Editing a minibinder against ribonuclease VapC

The target is the bacterial ribonuclease VapC: MVIDTMVFAYALLRVEDRYEQAIAALETVDKIVVPDSLFAELGNVIWQWIQFRQLPLQLGLDTLQDAEALVDVMIPSSQIRDAALRLAVEASHSFYDTLFVATAIQSDTQVLTYDQKLAAKFGDRIILLE

The starting binder, 86 residues long: SIAEIILRRYLKKKAPGERLTLERMRRAVEEIERLVSDDLYQAILAHAVAKMAPGGDVDAVRRRYGFSPEALERYADRVLEMVRAQ

The predicted pose of the binder on its target:
């Protein structure tokens, strides 16, 4: 299973309305696969929590470590960037999001996400959490 | 918790090729939580995180909780034995 950044963020930062569902979904996943861009995106989300929600820096660093500990396979963006760019152009969608879709295609799996627009555009490659 | 998910994943890694069901692993983790002190339980979880994360610092767990990496590994092995006994 490829796991989207916001699934990690909701589970790791214990976001009240999404935490229980995100945890339950992660518990069902046997193998977590991500593009290496995940850590940059997650780092930026954590920085927003530090900046605007007073998250202590050490808890932010611990959150990144927990994410690293969850990931079984990390795919270098250089391996998938061309495919991801083609997907982004074809679907008129963010390149950062299509990196996850391209990772799922290469790994013959799906993306677990809350993104309804991504699900509408990529259908069978998406497991949508609501 | 996330740390409990990471501990279960670490146990699976310690026993490659074995059929360790998620339910058996959950029961074993819950059992060790009841059998040990809160501090020791948190140290076991922190040890699993450090072992699973690239560049994880197992000695930081000793500094924070006072348990050696060797002792925590033995507890992880005990949890795995509980899974096998299910």
């Amino acid at each position: 299973m490829v796991i989207d950044t916001m699934v990690f963020a909701y589970a790791l930062l214990r976001v009240e309305d999404r935490y229980e569902q995100a945890i339950a979904a992660l518990e069902t996943v046997d193998k977590i696969v991500v593009p290496d861009s995940l850590f940059a995106e997650l780092g930026n989300v954590i920085w927003q929590w530090i900046q605007f929600r007073q998250l202590p820096l050490q808890l932010g660093l611990d959150t990144l470590q927990d994410a690293e500990a969850l990931v079984d396979v990390m795919i270098p963006s250089s391996q998938i960037r061309d495919a991801a760019l083609r997907l982004a152009v074809e679907a008129s969608h963010s390149f950062y999001d299509t990196l996850f879709v391209a990772t799922a295609i290469q790994s013959d799996t799906q993306v677990l996400t809350y993104d309804q627009k991504l699900a509408a555009k990529f259908g069978d490659r998406i497991i949508l959490l609501e | 918790s996330i740390a409990e998910i990471i501990l279960r994943r670490y146990l699976k890694k310690k026993a490659p090729g074995e059929r360790l069901t998620l339910e058996r692993m959950r029961r074993a983790v819950e059992e060790i939580e009841r059998l040990v002190s809160d501090d020791l339980y948190q140290a076991i979880l922190a040890h699993a995180v450090a072992k699973m994360a690239p560049g994880g610092d197992v000695d930081a767990v000793r500094r924070r909780y006072g348990f050696s990496p060797e002792a925590l590994e033995r507890y992880a092995d005990r949890v795995l034995e509980m899974v096998r006994a299910q």

The site is mostly helical, with a hydrophobic patch (target A11, L12, I23, L26, A69, L70) bordered by acidic side chains (target E27, D66, E68, D72). The binder lays helix 1 across it, while helix 3 and the following loop rest on target Q65, E68 and A69.

All structures and changes in binding here are predicted, not measured. Each mutant is made from, and compared with, the best design so far, called the parent.

1. With I5L, the predicted grip on the target loosens. Binder I5, in helix 1, lies against target E27, whereas the leucine version cannot be placed reliably. The two side chains are equal in size, so shape may be what matters. The parent stays.

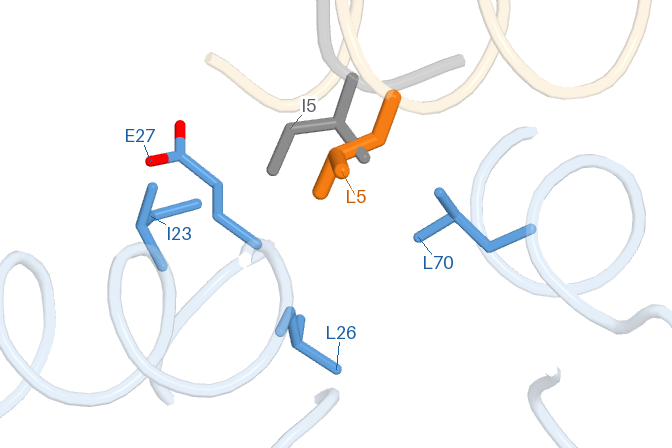
I5L by target I23, L26, E27 and L70, with the old side chain gray, the new one orange and target residues blue. Each close-up shows one of several predicted models, with close polar atoms joined by dashes; some don't hold up in repeat predictions, and the text doesn't count them.

2. The I5V, R8M, H47Y mutant looks, in the model, like a far worse binder than the parent. Binder I5 touches target E27, R8 forms a salt bridge to it, and H47 in helix 3 has no stable contact. The mutant has no trustworthy binding mode, and blame cannot be divided among the edits. None is kept.

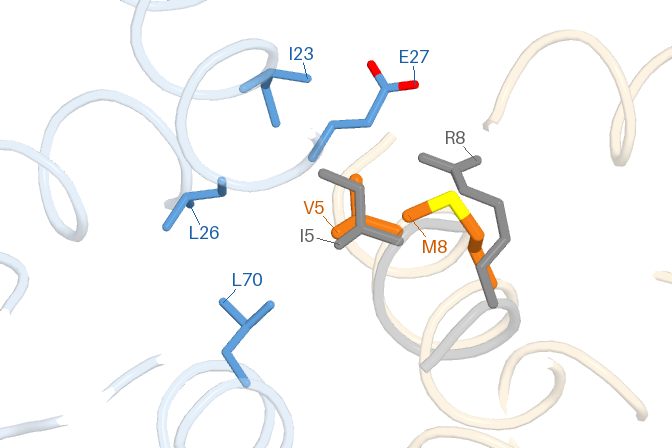
I5V and R8M by target I23, L26, E27 and L70.

3. As far as predicted binding goes, M52R with P54R is very detrimental. Binder M52 in helix 3 covers target A69, and P54 in the next loop meets target E68. The mutant docks only uncertainly and is dropped. Despite the acidic surroundings, long charged side chains may be poor substitutes for this close packing.

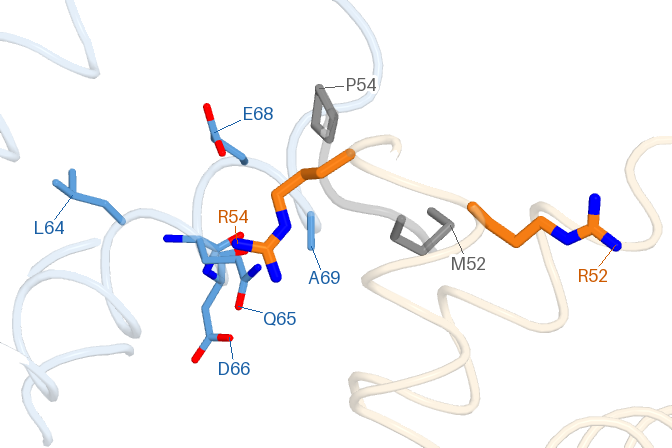
M52R and P54R laid onto the parent's pose, by target L64, Q65, D66, E68 and A69.

4. Against the parent, E33R wins on predicted affinity and is carried forward. Neither side chain at this helix 2 position holds a contact with the target. The binder shifts, gaining backbone hydrogen bonds from S1 to target E27 and from V36 to target Q65. However, binder E4 nears the like charge of target E27, I2 leaves target L70, and I6 leaves target D66 and A69. These contacts do not clearly explain the gain, though a more positive binder may suit an acidic site.

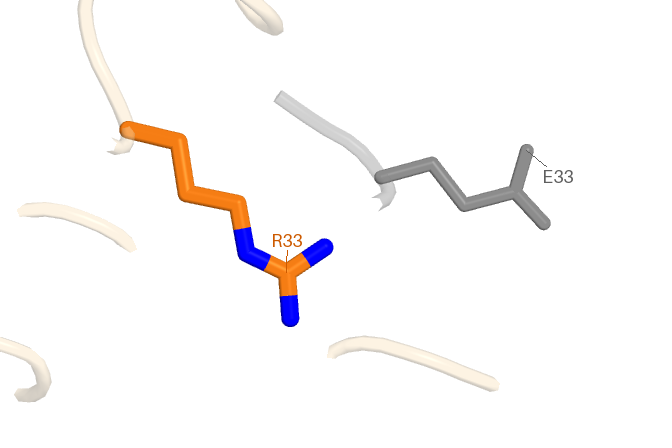
E33R, with the old binder laid onto the new pose and no target residue close enough to draw.

5. Modeling suggests that with I5V, R8M and A71E the binder gains affinity, making this the new parent. Binder I5 lay against target L26 and E27, while V5 meets I23 and E27. Binder M8 only grazes target E27, whose backbone R8 had hydrogen-bonded, and position 71 in helix 5 makes no steady contact. The pose shifts again, undoing the contact changes listed for mutant 4. The same helix 1 pair appeared in mutant 2, so its fate evidently depends on the third edit or the E33R background.

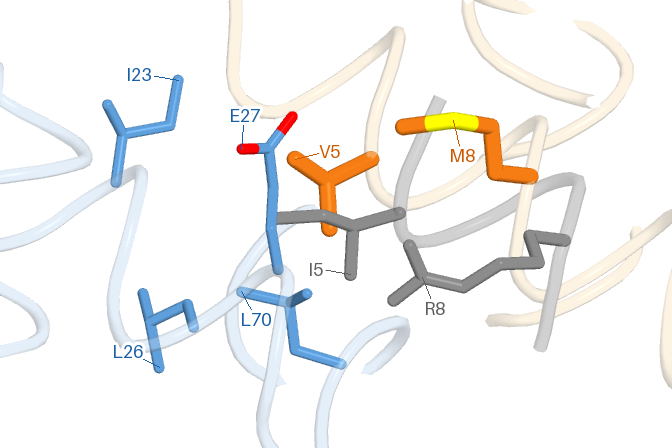
I5V and R8M beside target I23, L26, E27 and L70.

6. With I32L, the predicted grip neither tightens nor loosens. This helix 2 position has no lasting target contact before or after, which fits a conservative swap having little effect. The parent keeps I32.

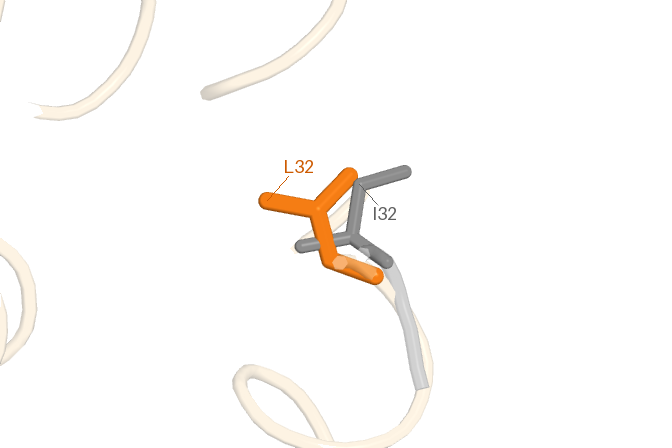
I32L, with no target residue near enough to draw.

7. The I2L, L22Y, A48V mutant is predicted to be a far worse binder than the parent. Binder I2 nestles among target A11, L12, I23 and L70, but leucine retains only L12 and I23. In helix 2, Y22 loses the contact L22 had with target E27, while position 48 in helix 3 stays off the interface. The binder shifts, picking up polar contacts but shedding packing at V5 and I6. Poorer coverage of the hydrophobic patch is a plausible cause, and the set is discarded.

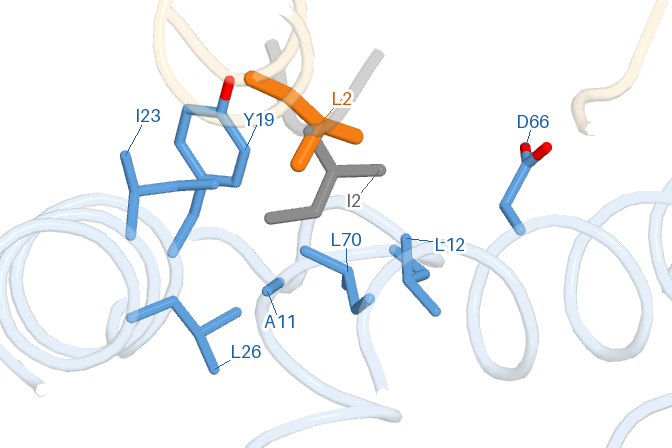
I2L among target A11, L12, Y19, I23, L26, D66 and L70.

8. For computed binding, S1A with M8R is detrimental. Binder residue 1 only skims the target either way. R8 makes a salt bridge to target E27, but in the shifted pose binder I2 loses target L12 and L70, and I6 loses target D66. The new polar contacts apparently do not repay the lost packing, and the parent stands.

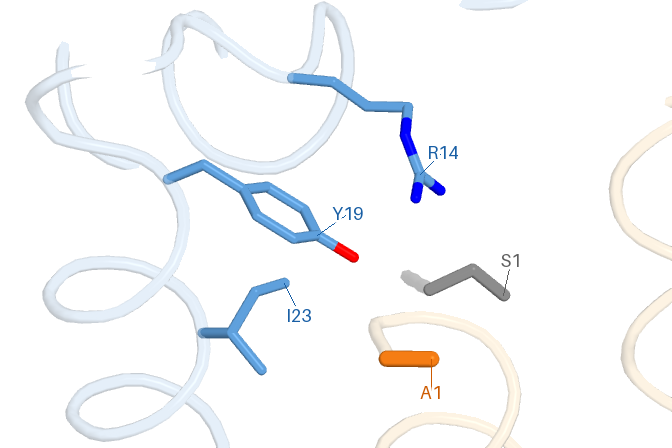
S1A by target R14, Y19 and I23.

9. Against the parent, L22K with A53S loses on predicted affinity. Binder K22 still lies against target E27 and adds a hydrogen bond to its backbone. In the loop, binder A53 sat on target A69, whereas S53 merely brushes Q65, E68 and A69. A hydroxyl may suit that small nonpolar contact poorly, but either edit could be responsible, and neither is kept.

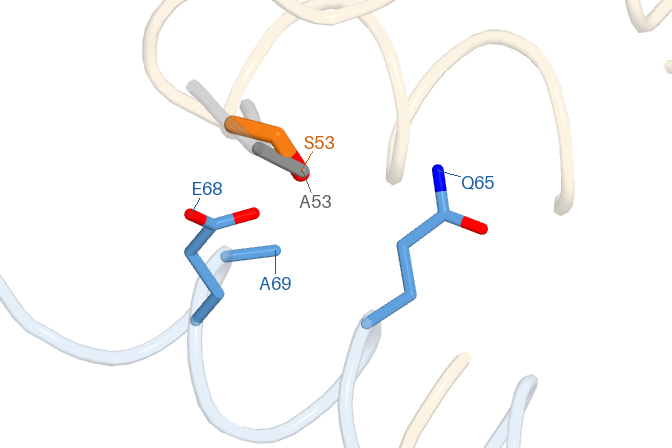
A53S by target Q65, E68 and A69.

10. Modeling suggests that with I6L and R9Y the binder loses a great deal of affinity. In helix 1, I6 contacts target D66, A69 and L70, while R9 hydrogen-bonds to the backbone of target V29, leans on I32 and pairs with D72. No convincing complex emerges for the mutant, which is dropped. Tyrosine cannot replace the salt bridge, although I6L may contribute too.

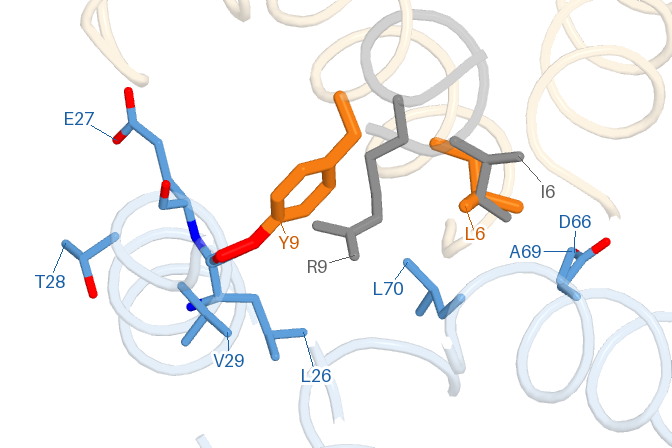
R9Y and I6L by target L26, E27, T28, V29, D66, A69 and L70.

11. With I2K, the predicted grip loosens sharply. Binder I2 is surrounded by target A11, L12, I23 and L70, and the lysine version finds no dependable placement. Burying a charge among those nonpolar side chains is the likely cost. I2 stays.

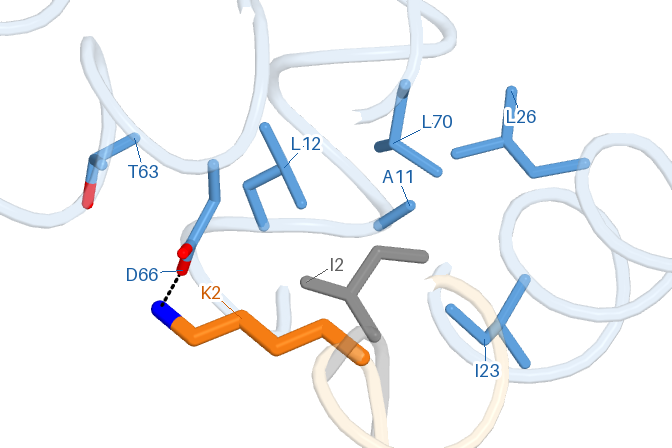
I2K among target A11, L12, I23, L26, T63, D66 and L70.

12. L22Y alone looks like a worse binder than the parent in the model. Binder L22 rests on target E27; tyrosine keeps that contact, hydrogen-bonds to the E27 backbone and reaches target T28. The added contacts do not explain the loss. L22 is retained.

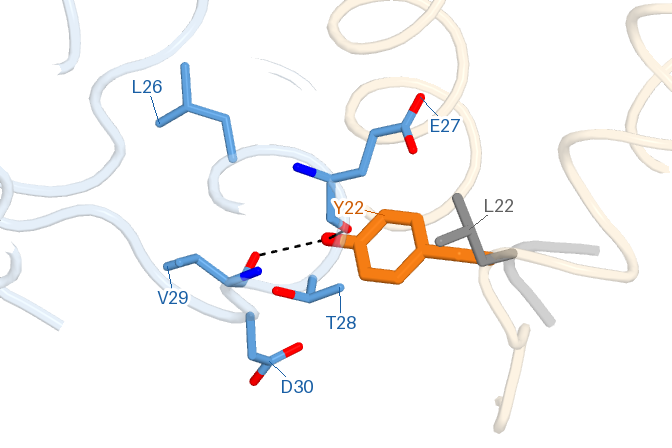
L22Y by target L26, E27, T28, V29 and D30.

13. As far as predicted binding goes, S1M with V5Y is highly beneficial, and both pass into the parent. Where binder S1 hardly reached the target, M1 lies across Y19, E20 and I23, with a backbone hydrogen bond to Y19. Binder V5 touched target I23 and E27, while Y5 spans I23, L26 and L70 and hydrogen-bonds to the L26 backbone. Binder R9 now engages target L70 as I2 and I6 release it, and binder L22 gains a backbone hydrogen bond to target E27. The larger side chains probably fill the patch better, though their separate shares are unknown.

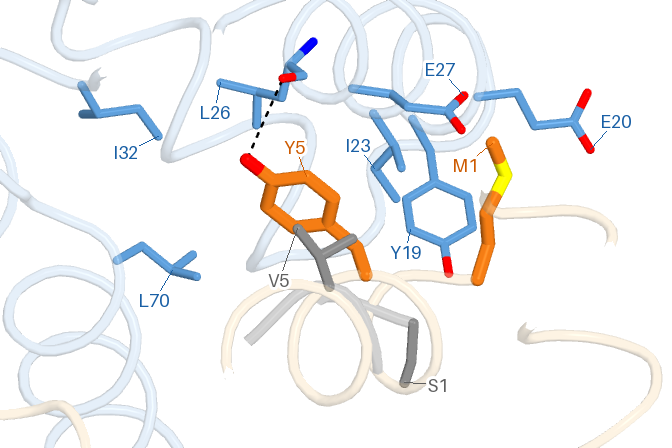
V5Y and S1M by target Y19, E20, I23, L26, E27, I32 and L70.

14. Against the parent, R9F loses heavily on predicted affinity. Binder R9 lies along target L70, hydrogen-bonds to its backbone and forms a salt bridge with D72. Phenylalanine can make neither polar interaction, which may be why the mutant has no well-defined pose. R9 stays.

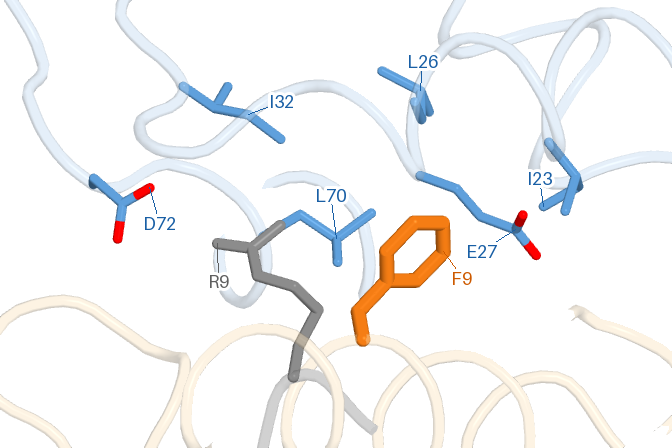
R9F by target I23, L26, E27, I32, L70 and D72.

15. Modeling suggests that with M1L, K13R and L22A the binder loses much of its affinity. L1 gives up methionine's hold on target Y19 and E20 and only grazes R14 and I23. In helix 1, R13 loses lysine's faint contact with target D72, and binder A22 no longer holds target E27. The losses at positions 1 and 22 seem the likelier causes, but neither is isolated. The parent is unchanged.

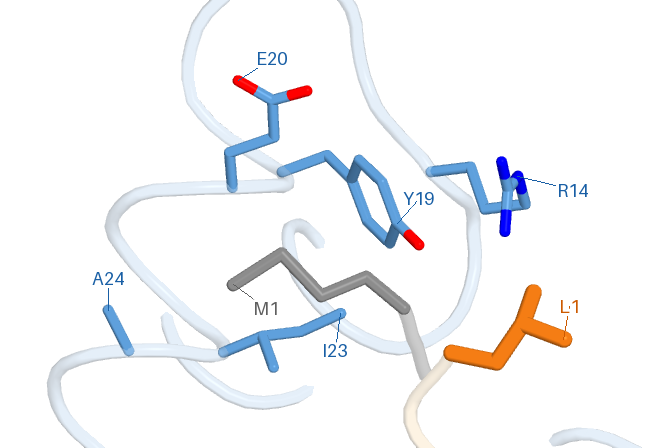
M1L by target R14, Y19, E20, I23 and A24.

16. With M52Y, A53L and P54N, the modelled grip loosens greatly. Binder M52 and A53 sit against target A69, and P54 against E68, while the mutant's position is uncertain. Extra bulk may crowd this contact, or losing proline may relax the loop. The edits are dropped.

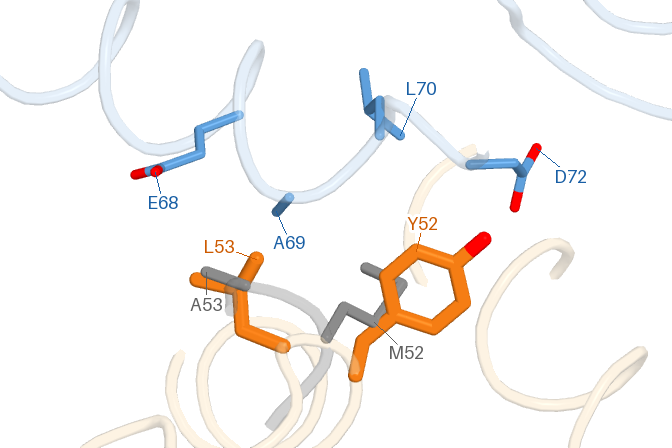
A53L and M52Y by target E68, A69, L70 and D72.

17. R9D is predicted to be a far worse binder than the parent and is discarded. It removes the arginine that engages target L70 and D72, and no reliable complex results. Aspartate could repel target D72, but since the aromatic replacements also fare badly, losing arginine's charge and hydrogen bonding is the simpler reading.

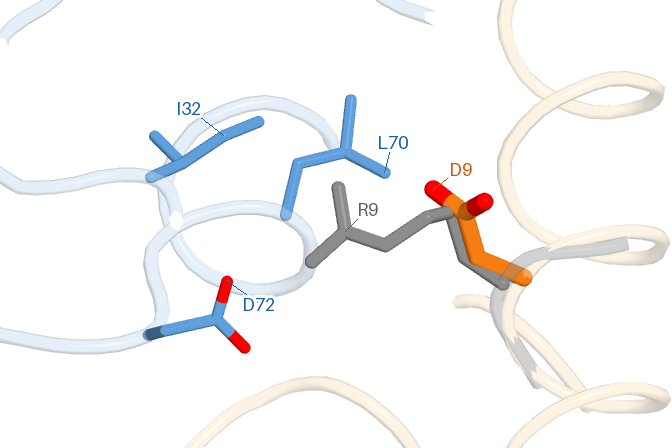
R9D laid onto the parent's pose, by target I32, L70 and D72.

18. For predicted binding, V49R is strongly detrimental. Binder V49 in helix 3 fits against target Q65, D66 and A69; arginine keeps only D66, with which it forms a salt bridge. Elsewhere, binder R9 changes backbone partners, I2 loses target A11, and R64 in helix 4 loses target Q58. The long side chain seems to disturb the wider fit, so V49 remains.

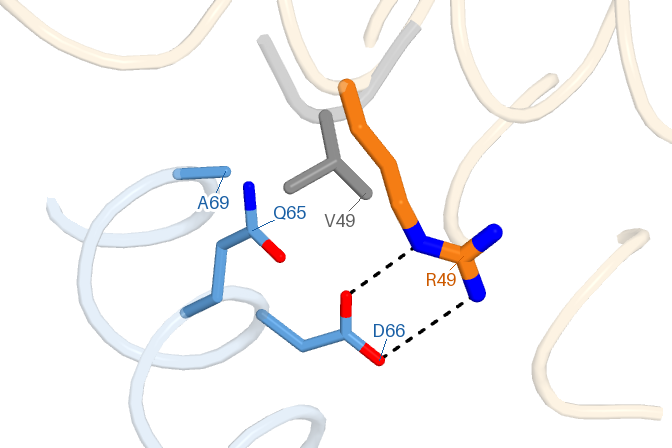
V49R by target Q65, D66 and A69.

19. Against the parent, the Y5V, M52F, R64Q mutant loses badly on computed affinity. It removes the binder's ring from target I23, L26 and L70, changes the side chain over target A69, and takes away the charge paired with target D62. The mutant cannot be docked with confidence, and any of these changes could contribute. None is kept.

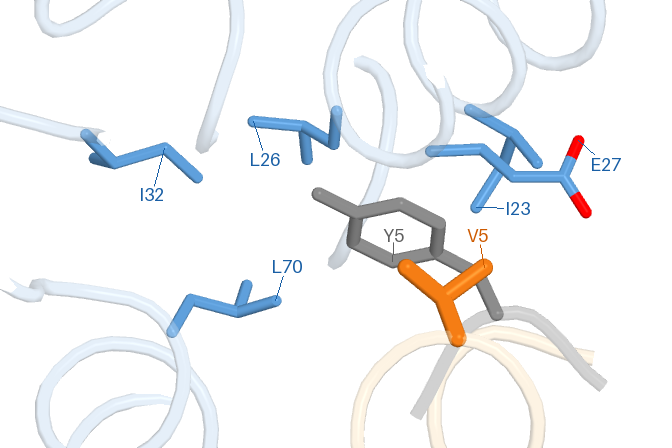
Y5V by target I23, L26, E27, I32 and L70.

The best design is mutant 13, which carries S1M, I5Y, R8M, E33R and A71E relative to the start. It has a confidently modelled interface and is predicted to bind far better than the starting binder.

Its sequence is: MIAEYILMRYLKKKAPGERLTLERMRRAVEEIRRLVSDDLYQAILAHAVAKMAPGGDVDAVRRRYGFSPEELERYADRVLEMVRAQ

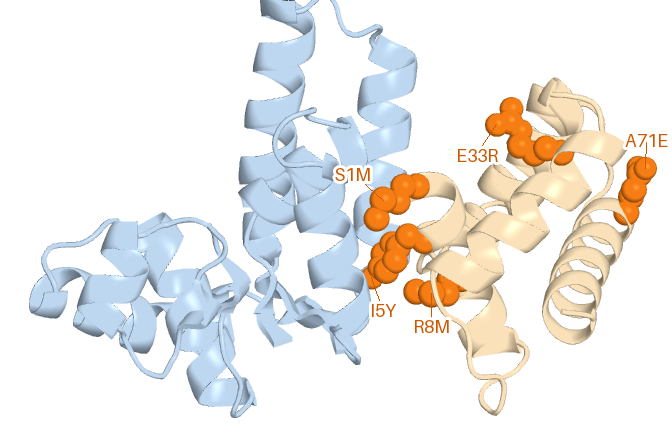
The final complex, with the target pale blue, the binder pale orange and side chains that differ from the start as orange spheres.

The predictions favor a binder whose N-terminal end covers the hydrophobic patch: methionine at 1 over target Y19 and I23, isoleucine at 2 against target A11 and L12, and tyrosine at 5 across target I23, L26 and L70. The gain from M1 and Y5 is a joint one. Position 9 calls for arginine, reaching both the target backbone and D72, and no mutant that replaces binder L22 matches its parent.

Along target Q65 to A69, the predictions favor the close nonpolar fit of binder V49, M52, A53 and P54, with binder R64 pairing with target D62 nearby. Arginine at binder position 33 helps without a steady contact, perhaps through overall charge. The things to avoid are charges at packing positions such as 2 and 49, loss of R9, and bulky or polar remodeling of positions 52 to 54. On this surface, an added salt bridge or hydrogen bond is not expected to make up for lost packing.